# Tuning a minibinder against NADPH azoreductase

Our target, NADPH azoreductase: MTTYNVGFLVGSISSNSINRRLARALVKLAPQADLQLTEIPIADLPFYSADHDNAIPAEAAEFKQRIEASDAIILVTPEYNRSLPGVLKNALDTASRPWGDNSFAGKPSAVIGGSIGPIGTAVAQQQLRSILSFLASPELSQPEAYIHMRDGLFTEDGEVTDDSTVEFLVSWLKAVHTHVAKSLSPVT

Our starting minibinder, 68 residues long: SERAEKRARLNRAARRILERLLAKGIKVPFSRASSRRLVRSYLGDGPDLDETVDELERIYREVMEERR

Structure prediction before any mutation:
Amino acid sequence: MTTYNVGFLVGSISSNSINRRLARALVKLAPQADLQLTEIPIADLPFYSADHDNAIPAEAAEFKQRIEASDAIILVTPEYNRSLPGVLKNALDTASRPWGDNSFAGKPSAVIGGSIGPIGTAVAQQQLRSILSFLASPELSQPEAYIHMRDGLFTEDGEVTDDSTVEFLVSWLKAVHTHVAKSLSPVT
Amino acid sequence: SERAEKRARLNRAARRILERLLAKGIKVPFSRASSRRLVRSYLGDGPDLDETVDELERIYREVMEERR
């Protein structure tokens, strides 16, 4: 069974965010699905400007290198104002530019997120799927992963306290693995 | 090893991206301080950190020479 190196972006830069806890849980569970998850930080990216298209910042070039070095990208998103967070949109803008050099093109992806309520960042995820479609990133369409981050469900260090939630996350990660394998397979 | 594979992936990605961008005449500055921070976040600390940054700088330089 091939182990894939999957980069992940966390759309929250707060150290105590619930999506940071979700990401930590995914890192711990990923080996069960033959995935190795490595964070690609987004907090230090300069804000994207078209002025950068002819002289891109070092941080942007290095970010694009990390995306291209990964077999796939998982986007772990909070939902701010029924939308994706600005820091995550900036990362997508950065990686897609300059025009004609889109690091997400052909790169398999998957989206997941948790919220305090049962919405589970579903609205942000649909907007994010639309962006990934435009970027030509083949994203995992099913199953969807809208995580209701109930109190005590995820510990600060990423332990999941509910067996059915562990089972779902592992099954979701296995679906990611299958998607990556299919997306990276050459046509004979 | 896992670390060596990630390092090799990073080097290949860097070369591909730099070749594409520089072929279009797009400036891509190398910053050793920035590169060290990002390598540390991607690979973690290790005795090969400076060597990995040296390899990336060498790739940038090689690609620039090809564009001469």

The site centres on the target helix carrying E62, Q65, R66 and E68, flanked by strands and loops. The binder rests its first two helices there, while the loop between them pairs its backbone with target N54 and I56. Every structure and outcome here is computed, not measured. Each step mutates the best design so far, which we call the template.

## Step 1

We begin with A to I at position 14, G to Y at 25 and L to F at 56. A14 rests against target Q65, G25 grazes target N54, and L56 has no steady target contact.

Predicted affinity falls sharply, and no reliable binding pose emerges. The loop may need glycine's flexibility, but we cannot separate the mutations.

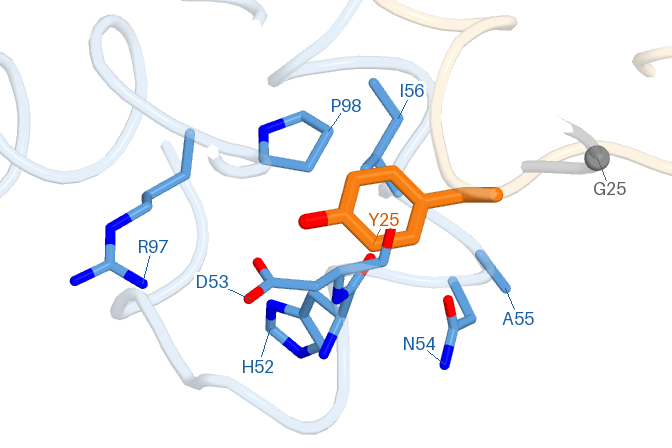
G to Y at position 25, overlaid on the template near target N54, with the old residue gray, the new orange and the target blue. Each close-up shows one of several predicted models, with close polar atoms joined by dashes; the text follows the consensus of the predictions, so the two can differ.

## Step 2

Next is I to L at position 26, a loop residue nestled against target N54 and P98.

This is predicted to bind far worse, with no convincing placement. The side chains are equal in size, so their branching probably matters.

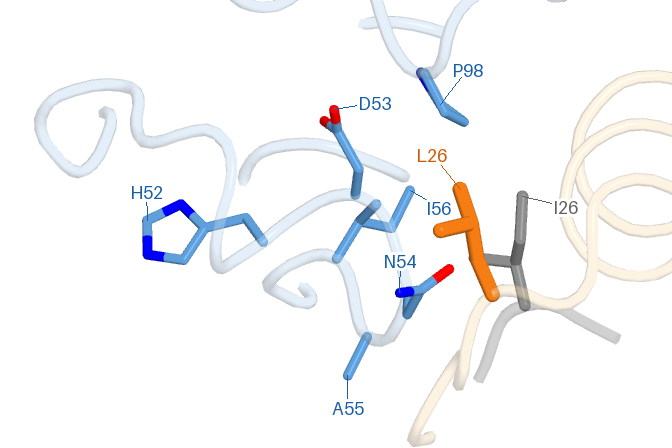
I to L at position 26, overlaid near target N54 and P98.

## Step 3

Now take K to S at position 6, K to W at 27 and S to F at 31. K6 hydrogen-bonds to target T38, K27 provides the backbone pairing and touches target A55, and S31 skims target A58 and E62.

The combination is expected to hurt badly. The pose becomes uncertain; perhaps losing lysines is costly beside this acidic surface.

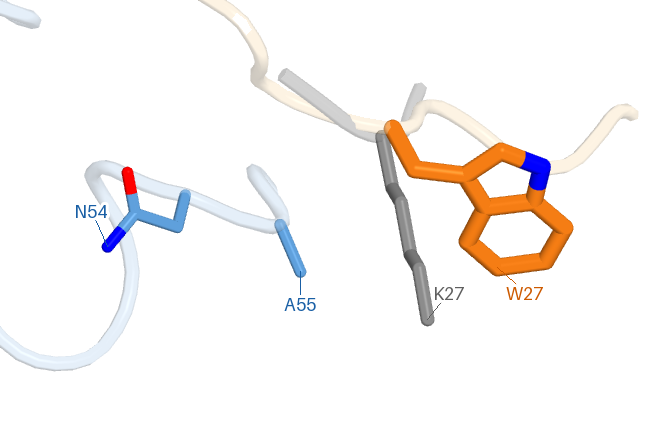
K to W at position 27, overlaid near target N54 and A55.

## Step 4

Here we have L to H at position 21, K to N at 27 and L to E at 38. L21 touches target P98 and D101, K27 pairs with the target backbone, and L38 lies against target E62 and R66.

Together they are predicted to diminish binding greatly, leaving no dependable pose. Polar replacements for both leucines plausibly spoil the packing.

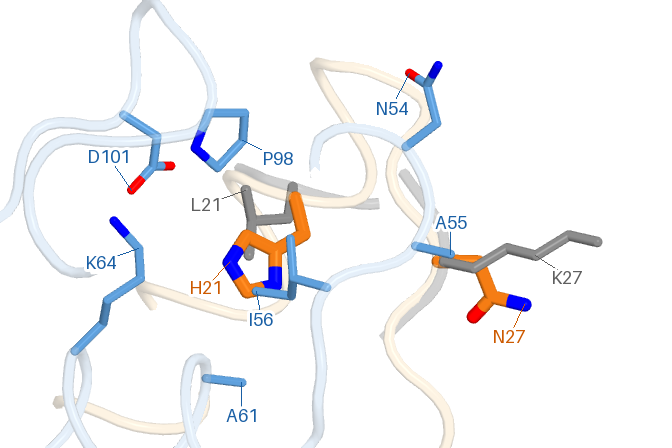
L to H at position 21 and K to N at 27, overlaid near target N54, P98 and D101.

## Step 5

Consider V to L at position 39, a second-helix residue without consistent target contact.

Predicted affinity drops steeply, and the binder's placement is unclear. The contacts don't explain this one.

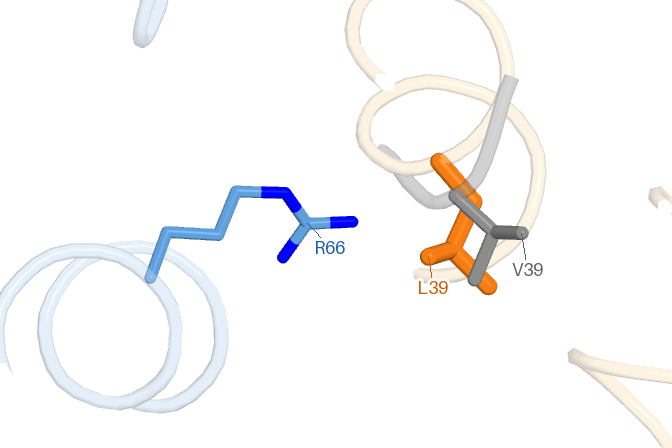
V to L at position 39, with target R66.

## Step 6

Back in the loop comes P to E at position 29. The proline only brushes target I56 and A58.

This is predicted to boost binding, and it becomes our template. E29 forms a backbone hydrogen bond with target I56 and leans on target P57 and A58. Binder K24 also gains a hydrogen bond to target G100's backbone. Proline lacks a backbone NH, so replacing it may allow better pairing.

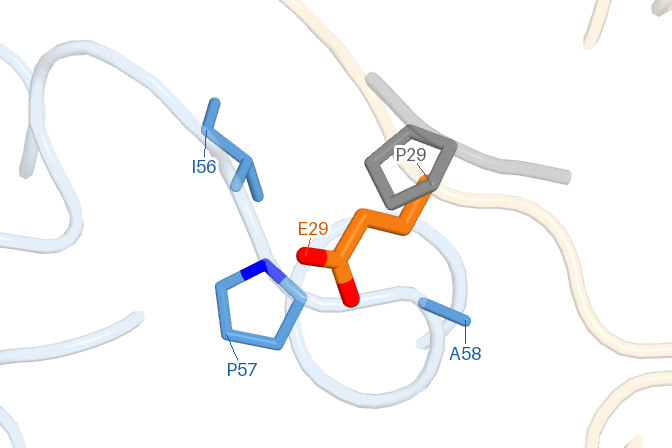
P to E at position 29, with target I56, P57 and A58.

## Step 7

What about A to F at position 13? This first-helix alanine sits against target Q65, E68 and A69.

The variant is predicted to bind much worse, without a clear pose. Probably a ring cannot fit where the helices approach so closely.

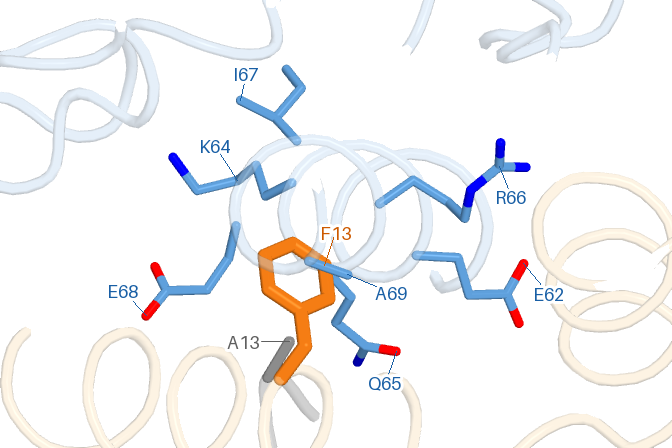
A to F at position 13, overlaid near target Q65, E68 and A69.

## Step 8

Along the same helix is L to Q at position 18, where leucine scarcely reaches target Q65.

This is expected to hurt severely. No trustworthy pose remains, perhaps because the hydrophobic leucine supports the binder's own fold.

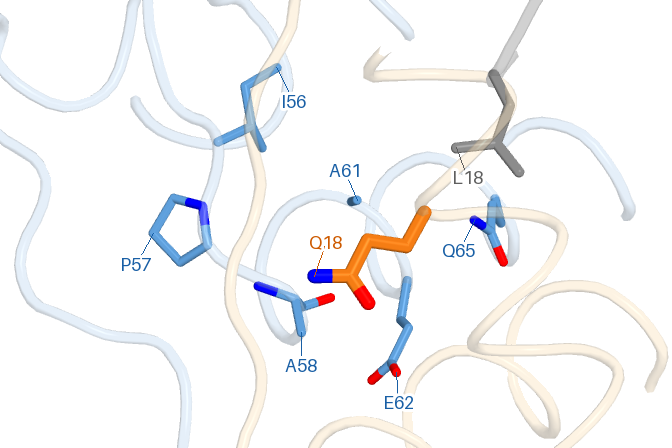
L to Q at position 18, overlaid near target A61 and Q65.

## Step 9

The second helix receives S to Q at position 34, R to F at 37 and Y to W at 42. S34 hydrogen-bonds to target E62, R37 brushes target D44 and E59, and Y42 meets target R66.

Predicted affinity plunges, and the pose is unresolved. Crowding or lost positive charge could be responsible.

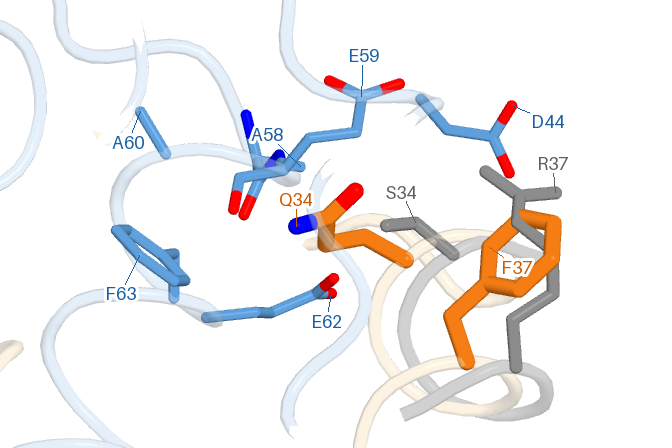
S to Q at position 34 and R to F at 37, overlaid near target D44, E59 and E62.

## Step 10

Now comes S to R at position 35, whose backbone hydrogen-bonds to target E62.

The mutation is predicted to diminish binding drastically, with no settled pose. Arginine's charge looks suitable, but its bulk may prevent that close backbone approach.

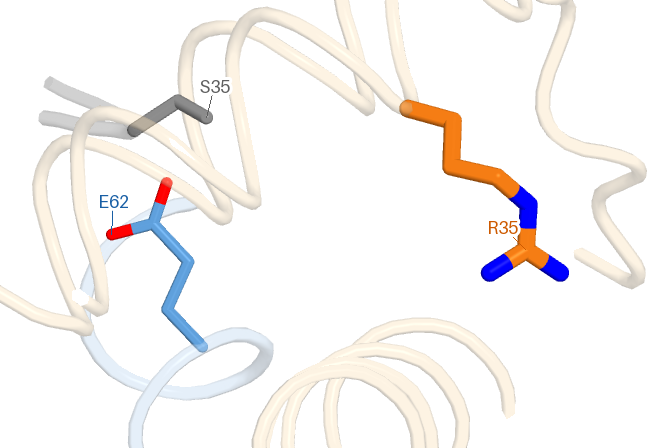
S to R at position 35, overlaid near target E62.

## Step 11

We turn to I to F at position 17, where isoleucine lies against target K64, Q65 and E68.

Predicted affinity rises, so we carry F17 forward alongside E29. The ring keeps those partners and adds target A61, although binder R9 loses its bonds to target A69 and D71. Broader nonpolar packing along the target helix probably outweighs that loss.

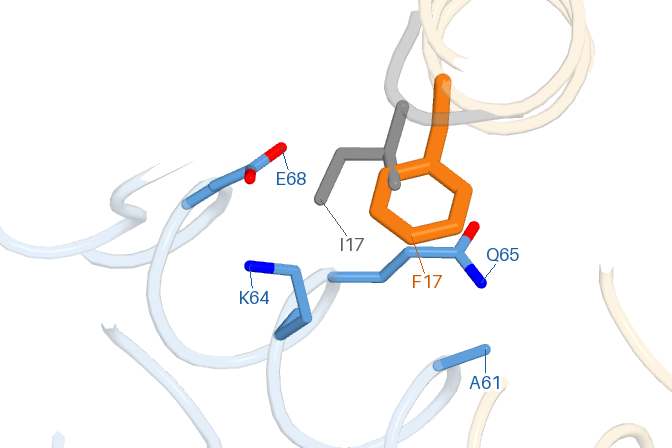
I to F at position 17, with target A61, K64, Q65 and E68.

## Step 12

Next are V to F at position 28, L to M at 38 and S to T at 41. In this template, V28 grazes target I56 and A61, L38 touches target Q65, and S41 meets target R66.

This set is predicted to bind better and joins the template. F28 covers target A58 and A61, M38 lies along target E62 and R66, and T41 touches target P41 while hydrogen-bonding to R66. Binder E29 loses its backbone bond. Fuller packing may compensate, though no single mutation can take the credit.

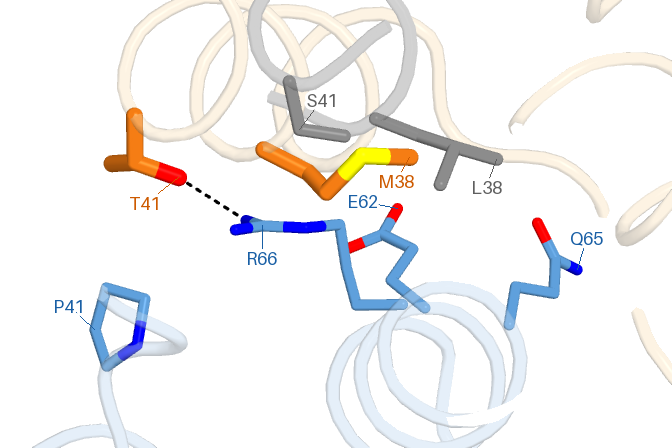
L to M at position 38 and S to T at 41, with target P41, E62 and R66.

## Step 13

Take R to P at position 9, F to W at 17 and E to Q at 29. R9 again bonds to target A69 and D71, F17 contacts target A61, K64 and Q65, and E29 skims target A58.

Predicted affinity falls a long way, leaving the pose in doubt. Proline removes a salt bridge and may disrupt the helix, while tryptophan could be too large.

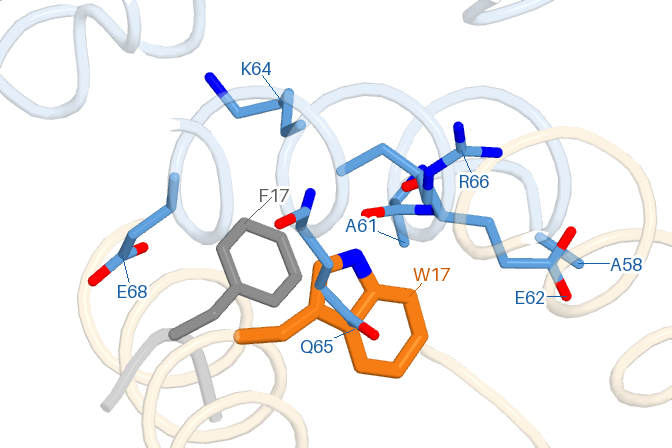
F to W at position 17, overlaid near target A61, K64 and Q65.

## Step 14

Here is M to H at position 38, where methionine spans target E62 and R66.

This is expected to hurt greatly, and no credible pose appears. A rigid, polar ring probably cannot pack as leucine or methionine does.

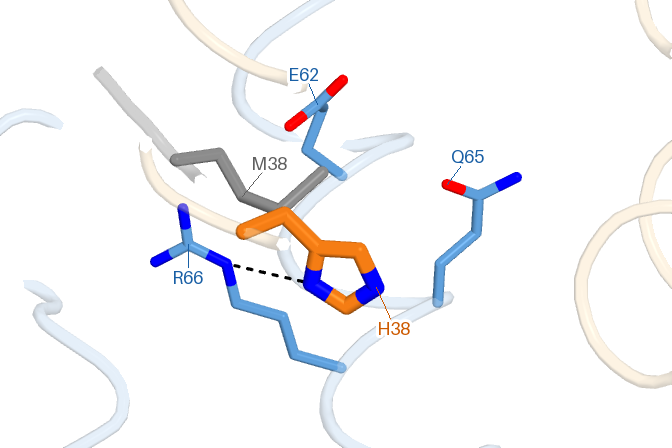
M to H at position 38, with target E62, Q65 and R66.

## Step 15

Now consider R to A at position 16, M to L at 38 and T to D at 41. R16 forms a salt bridge with target E68, M38 contacts target E62 and R66, and T41 engages target P41 and R66.

The variant is predicted to bind far worse, with uncertain placement. Leucine served in earlier templates, so the lost salt bridge or added negative charge seems the likelier cause.

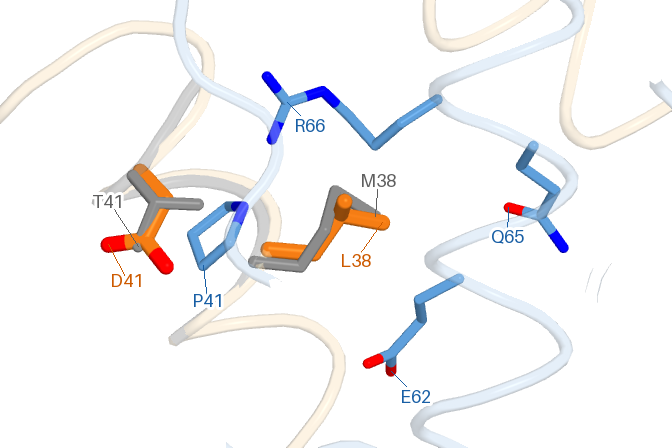
T to D at position 41 and M to L at 38, overlaid near target P41, E62 and R66.

## What the target wants

Our best design comes from step 12: SERAEKRARLNRAARRFLERLLAKGIKFEFSRASSRRMVRTYLGDGPDLDETVDELERIYREVMEERR

It carries F17, F28, E29, M38 and T41, and is predicted to bind far better than the start, with a confidently modelled interface.

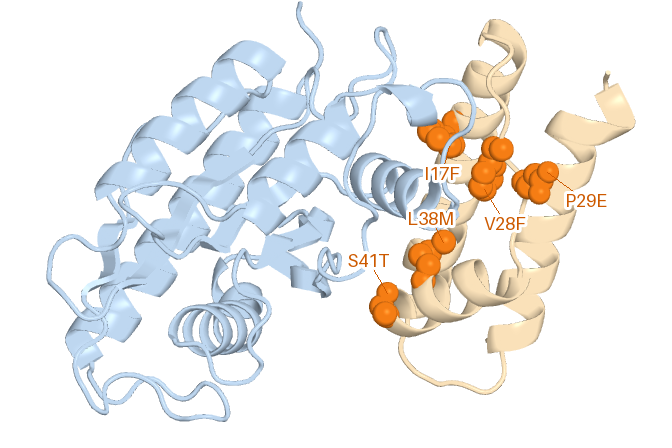
The final complex, with the target pale blue, the binder pale orange and the mutated side chains as orange spheres.

Against the target helix, the predictions favor phenylalanine at binder position 17 and small residues at 13 and 35, with S34 and the backbone of S35 bonding to target E62. As a group, they also favor an aromatic ring at 28, a flexible hydrophobic chain at 38 and threonine at 41.

Around that centre, binder R9, R16 and R20 complement the target's acidic D71, E68 and D101. The favored binder loop keeps isoleucine at 26, backbone pairing at 27 and glutamate rather than proline at 29.

The predictions argue against bulk at 13 or 35 and polar replacements at 18 or 38. Even conservative swaps deserve caution: leucine at either 26 or 39 is predicted to diminish binding sharply.